The target is a YcxB-like protein domain-containing protein from Leptospirillum.

Target sequence: MEKERYVLIPDKKGALWSGLFHGSALFMSGILSYEYYGQGHPSVLFYVFFFSFWLALFSGYTSVLNNCLLLTPRSLKSVTTTDKSVILEWKNGDADEIVRKLNFQGGRTILGVWGDTVDKRRVQATIRRNSVTKEQFTKLLKELEGIRDSEKSKN

Starting binder sequence: SLEDALKAGRELVKLLNKLIVAYTKQGAEKAKDVVAAGKEAAAAGLKSDSDEGKAAREKWRAAIREFLTAVLFAKLSGIIANQTINWINANQ

The two are predicted to dock like this:
Amino acid sequence: MEKERYVLIPDKKGALWSGLFHGSALFMSGILSYEYYGQGHPSVLFYVFFFSFWLALFSGYTSVLNNCLLLTPRSLKSVTTTDKSVILEWKNGDADEIVRKLNFQGGRTILGVWGDTVDKRRVQATIRRNSVTKEQFTKLLKELEGIRDSEKSKN
Amino acid sequence: SLEDALKAGRELVKLLNKLIVAYTKQGAEKAKDVVAAGKEAAAAGLKSDSDEGKAAREKWRAAIREFLTAVLFAKLSGIIANQTINWINANQ
């Protein structure tokens, strides 16, 4: 059984772009919630923008601090592949091993990986393309394909 | 069922993409209104205490609010569309 461990580094470029996107949403939703509250009575639009502020805040936390900058306890520290599984090591010291229903999808800037643990918990991780080297990313994708395809062939 | 939820998610993404386009176009038009109202407020005197000056600045502020609303809806539609796409990809 061979293991390959990929240690993630921060994606500073991704953090910049995602930060601008979510920062503008926070700024505008905050201003609009204030404007519509200040009309004497809270309107439906106040509540729309008030809850949109919190949605943008949580989305920004996940994208910028958790996924791009890797600065939270729930940030991914490393990914380890084996012949049959993927081990997700988190910065808080916890680990989850995907043993079933492994799947993944790559885009221009991110790789999504998900599946089930042995105790049937669904786990998901996001790996920024810039958090590993180009060689590591290509190799990781090939290993993920192998594990996914191996599981499908047993069915 | 999961299959029905995935179909609903894909329809939601189609709607959100249409909304992004519509709100972006609306934002471009409302930006013109912001410029026009700003010129009117400047012509009335930006620090004027007259009723006309106060009304011009309120009109300018309302135009800015409408512009920001359109831009925000476009951006929020994009955020929701991306999250919905991620959910679809995780479950198909």

All structures and binding outcomes here are computational predictions, and none has been measured.

The first step is F73L, in the binder's second helix. The predicted effect is strongly positive, and this variant becomes the baseline. The starting design cannot be placed reliably on the target, whereas the leucine version settles into a defined position. Leu73 itself makes no consistent contact with the target, so its contacts do not explain the gain. One possibility is that the bulkier phenylalanine keeps the helix from seating properly.

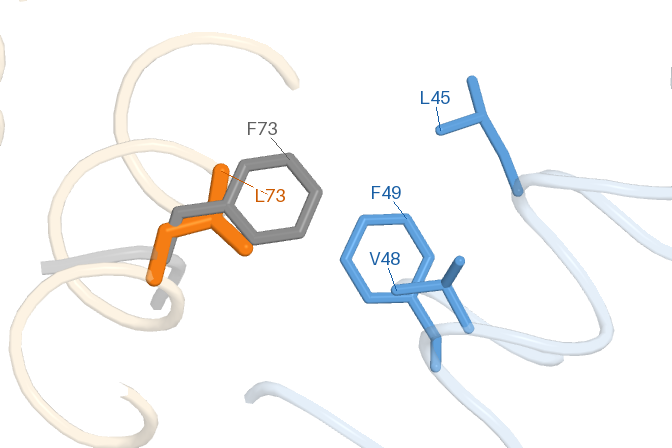
F73L, with the old side chain in gray, the new one in orange, and target residues Leu45, Val48 and Phe49 in blue. In every panel, a dashed line is a polar contact in that particular model; some don't hold up in repeat predictions, and the text doesn't count them.

Next comes K75F, two residues along the same helix, with a positive predicted effect. Lys75 lies against the target's Phe21, Ala25 and Met28 and forms a hydrogen bond with its Ser24. Phe75 gives up that bond and keeps the same packing partners. Those partners are all nonpolar, so an aromatic ring probably suits them better than a flexible chain ending in a charge. The baseline now carries F73L/K75F.

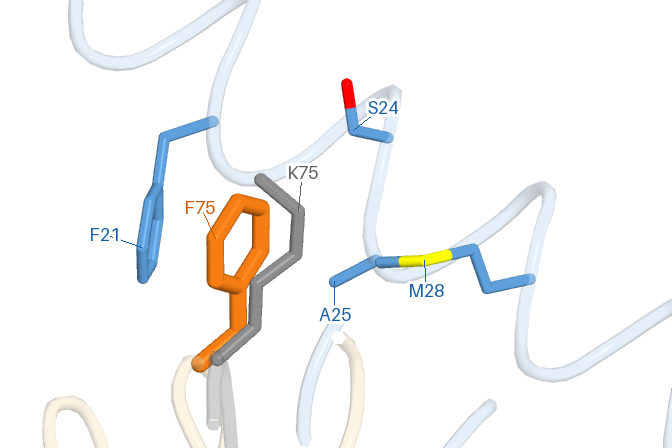
K75F, shown with Phe21, Ser24, Ala25 and Met28 of the target.

For A90S, near the C-terminal end of the second helix, the predicted effect is neutral. Ala90 rests on the target's Trp114 and makes a backbone hydrogen bond to its Arg122. The more polar serine only grazes these two residues and target Gln124. Loosening the contacts costs nothing evident, which suggests that this position contributes little. The baseline keeps alanine.

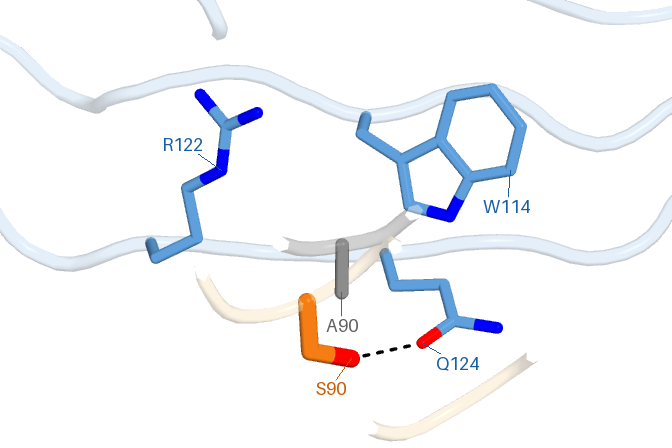
A90S, shown with target residues Trp114, Arg122 and Gln124.

L72R has a strongly negative predicted effect and is not carried forward. In the baseline, Leu72 reaches from the second helix into a largely nonpolar patch formed by the target's Ala25, Met28, Ser29 and Phe49. With arginine there, the binder no longer has a reliable placement. The likely cause is that a long, charged side chain cannot be buried in this patch, which offers no acidic partner to compensate for the water it must shed.

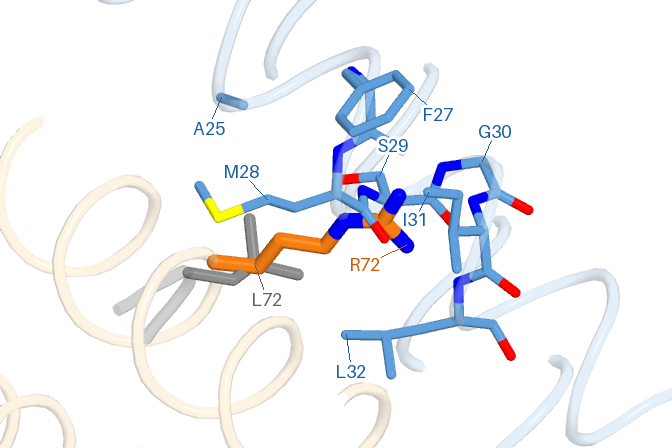
L72R overlaid on the earlier design's pose, with target residues including Ala25, Met28, Ser29 and Leu32.

A90W returns to the end of the helix, and its predicted effect is negligible. Trp90 retains the backbone hydrogen bond to target Arg122 and trades alanine's contact with Trp114 for packing along the target's Arg122, Val123 and Gln124. The binder's Gln92 also picks up a backbone hydrogen bond to that arginine. Alanine, serine and tryptophan fare alike despite their different contacts, so side-chain identity seems to matter little here. The baseline is unchanged.

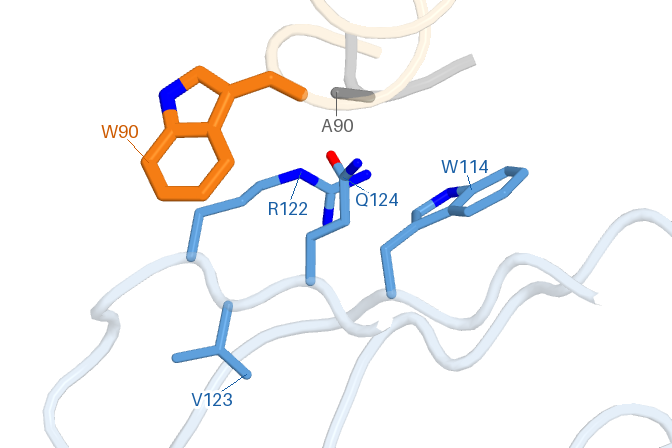
A90W, shown with Trp114, Arg122, Val123 and Gln124 of the target.

With L76Y, one helical turn beyond binder Leu72, the predicted effect is large and negative. Leu76 sits against the target's Ser52. Tyr76 keeps that contact, reaches target Phe49 and hydrogen-bonds to target Ser29, while binder Thr69 gains a hydrogen bond to target Tyr36. Elsewhere, however, the binder's Ile79 and Ile80 both come away from target Leu55, and its Arg65 leaves target Leu32. The larger ring may be accommodated at the expense of the surrounding packing, a loss the new hydrogen bonds apparently cannot repay. Leucine stays.

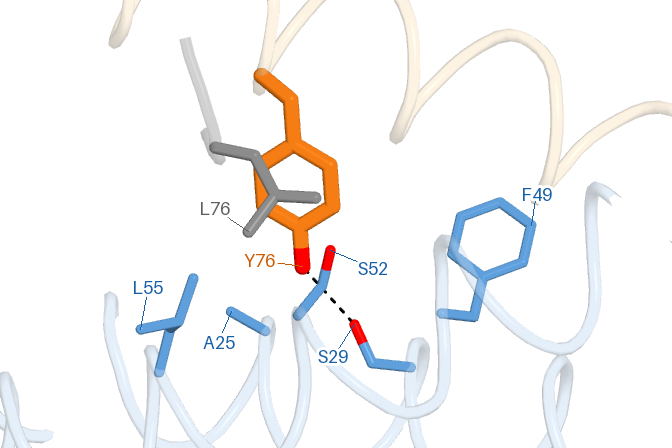
L76Y, shown with target residues Ala25, Ser29, Phe49, Ser52 and Leu55.

The next substitution is F75P, and its predicted effect is sharply negative. Where Phe75 covers the target's Phe21, Ala25 and Met28, the proline variant yields no dependable model of the complex. Proline lacks the backbone amide hydrogen that a helix needs and tends to introduce a kink. It probably distorts the binding helix as well as removing the aromatic ring, and the substitution is dropped.

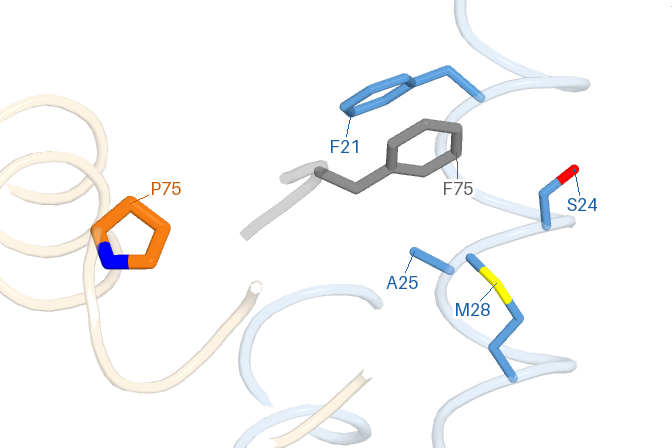
F75P overlaid on the earlier design's pose, with target residues Phe21, Ser24, Ala25 and Met28.

At the same position, F75L gives a negative predicted effect. Leu75 still touches the target's Phe21 and Ala25 and adds its Ser24, but no longer reaches Met28. Leucine is nonpolar and comfortable in a helix, which may be why it does less harm than proline. Phenylalanine outperforms both, as it does the original lysine, suggesting that the site favors a broad, uncharged surface on an intact helix. Phe75 remains in the baseline.

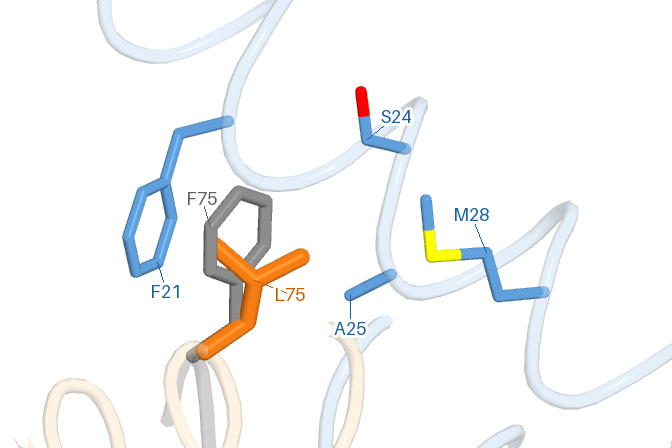
F75L, shown with Phe21, Ser24, Ala25 and Met28 of the target.

T69A, earlier in the second helix, is neutral in its predicted effect. Threonine and alanine both lie against the target's Phe49. The smaller side chain appears sufficient for this contact, and the threonine hydroxyl has no hydrogen bond to the target to lose in the baseline. The substitution is not adopted.

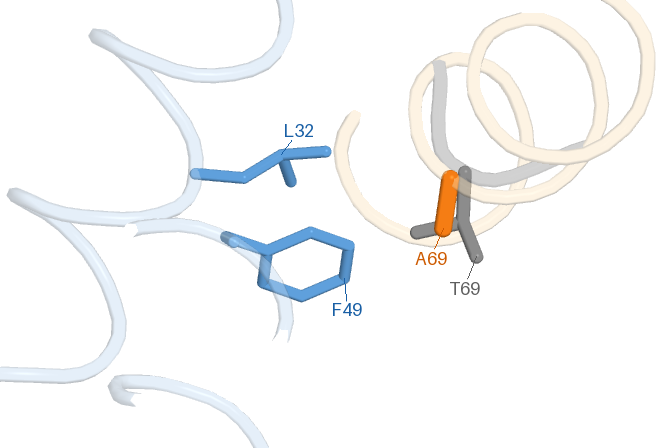
T69A, shown with target residues Leu32 and Phe49.

N86V, toward the far end of that helix, has essentially no predicted effect. Asn86 only brushes the target's Trp114 and Gln124, and Val86 is left with a glancing contact to the latter. With so little of either side chain engaged, exchanging a polar amide for a nonpolar branch plausibly changes little at the interface. The baseline retains asparagine.

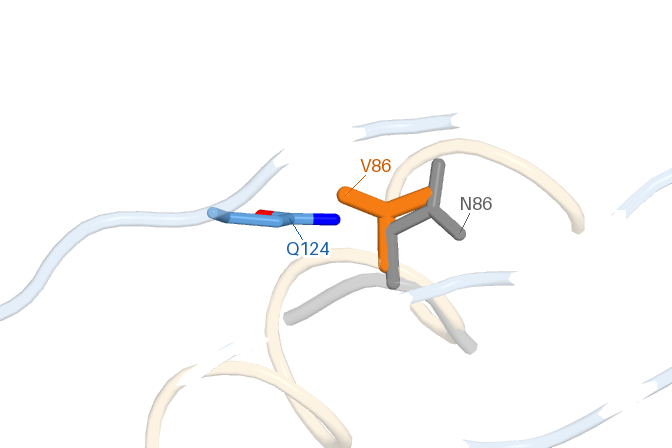
N86V, shown with the target's Gln124.

The predicted effect of I79L, a turn beyond binder Phe75, is strongly negative. Ile79 fits among the target's Phe21, Leu55 and Ser59, whereas Leu79 holds no lasting contact and the binder moves on the target. In the new arrangement, binder Thr69 hydrogen-bonds to target Tyr36 and binder Leu73 meets target Phe49. Meanwhile the binder's Arg65, Val71 and Leu72 lose their packing against the target's Leu32, Met28 and Ala25, respectively. Leucine matches isoleucine in size and is similarly nonpolar, but it branches one carbon farther from the backbone, so shape seems to be what matters. Ile79 is kept.

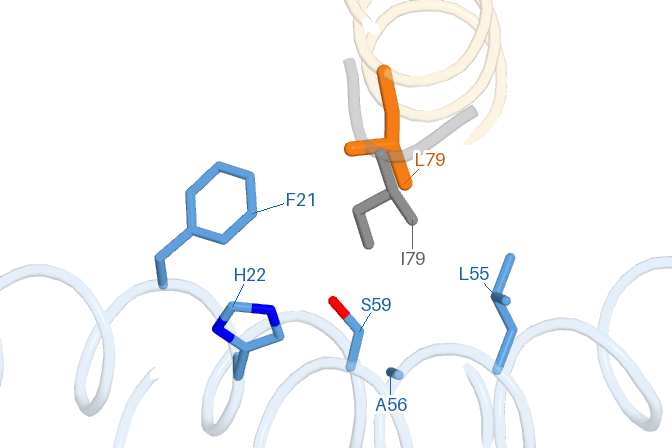
I79L, shown with target residues Phe21, His22, Leu55, Ala56 and Ser59.

V71Y, next to binder Leu72, also has a large negative predicted effect. Val71 makes a compact contact with the target's Met28, and with tyrosine in its place no trustworthy binding position emerges. There may be too little room for a long, rigid ring with a polar tip, although this one variant cannot separate size from polarity. The baseline keeps valine.

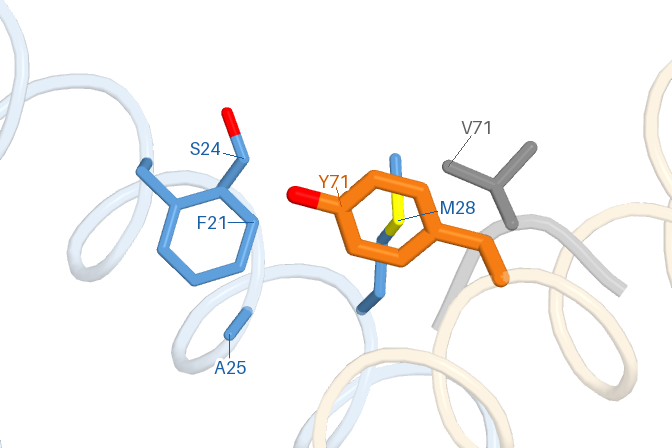
V71Y, shown with Phe21, Ser24, Ala25 and Met28 of the target.

I79K follows, and the predicted effect is heavily negative. Lys79 maintains none of isoleucine's contacts with the target's Phe21, Leu55 and Ser59. The binder shifts, gaining and losing the same contacts elsewhere as with I79L. A charge is likely unwelcome at this mostly nonpolar site, but uncharged leucine produces the same pattern. The simpler inference is that both lack the particular fit of isoleucine, which stays in the baseline.

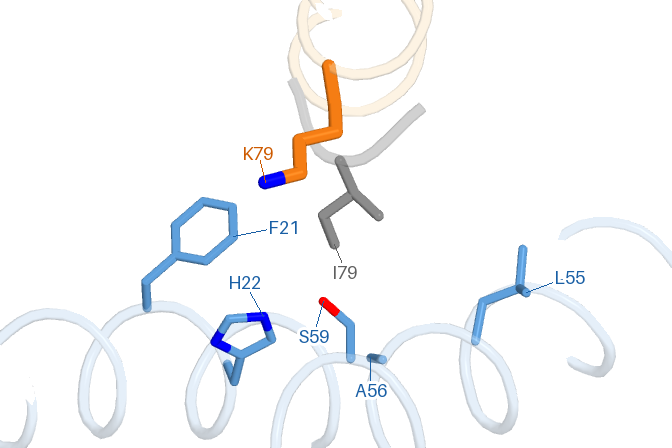
I79K, shown with target residues Phe21, His22, Leu55, Ala56 and Ser59.

For R61H, toward the N-terminal end of the second helix, the predicted effect is negative. Arg61 forms a salt bridge with the target's Glu35. Histidine, shorter and mostly uncharged at neutral pH, makes no persistent contact, and the bridge from binder Arg65 to the same glutamate disappears too. The loss of this charge pairing probably accounts for the decline, and arginine is retained.

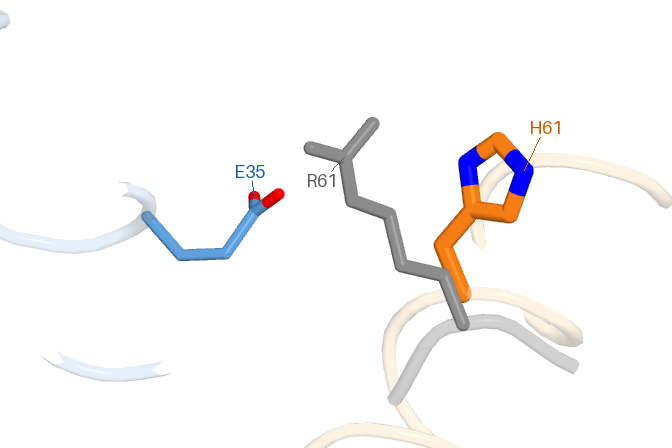
R61H, shown with the target's Glu35.

G78V, beside binder Ile79, has a positive predicted effect and joins the baseline. Gly78 has no stable contact with the target, while Val78 leans on target Phe21, a ring that the binder's Phe75 and Ile79 already touch. The gain plausibly comes from covering more of this nonpolar surface. Replacing a flexible glycine may also steady the helix.

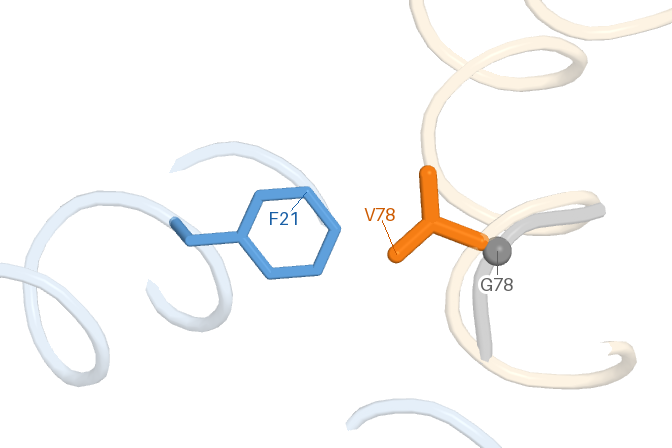
G78V, shown with the target's Phe21.

The best design overall is F73L/K75F/G78V. Relative to the start, the combined predicted effect is strongly positive, and the interface is modelled with confidence.

Final binder sequence: SLEDALKAGRELVKLLNKLIVAYTKQGAEKAKDVVAAGKEAAAAGLKSDSDEGKAAREKWRAAIREFLTAVLLAFLSVIIANQTINWINANQ

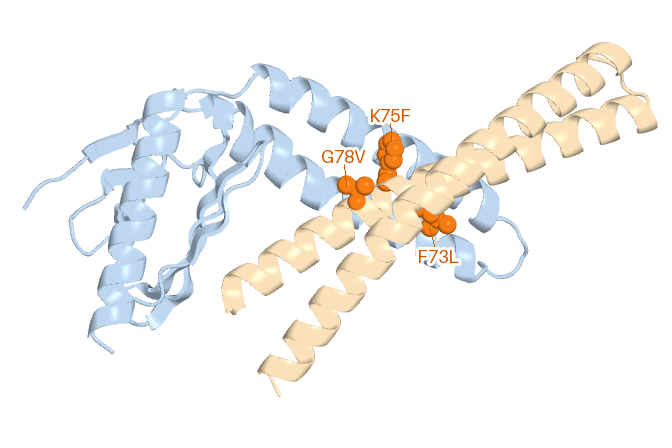
The whole final complex, with the target in pale blue, the binder in pale orange and the F73L/K75F/G78V side chains as orange spheres.

Against this target, the predictions favor a binder helix with a closely fitted nonpolar face. Its core is Leu72 against the target's Ala25, Met28, Ser29 and Phe49, an aromatic Phe75 across the target's Phe21, Ser24, Ala25 and Met28, and Ile79 among the target's Phe21, Leu55, Ala56 and Ser59. Around these, modest aliphatic side chains do best among those tried: valine at binder positions 71 and 78, and leucine at 76. Leucine is also much preferred to phenylalanine at 73, despite making no regular contact. The binder's Leu68 and Ile80 extend the nonpolar face, though neither is tested by substitution.

At one end of this face, the predictions favor a long, positively charged side chain at binder position 61, where arginine joins Arg65 in pairing with target Glu35. At the other, binder Asn89, also untested, contacts the target's Asn103 and Trp114. Binder positions 69, 86 and 90 tolerate the substitutions tried without benefiting. For predicted binding, the things to avoid are a charge at 72 or 79, tyrosine at 71 or 76, proline or leucine in place of Phe75, histidine at 61, and even the seemingly conservative exchange of Ile79 for leucine.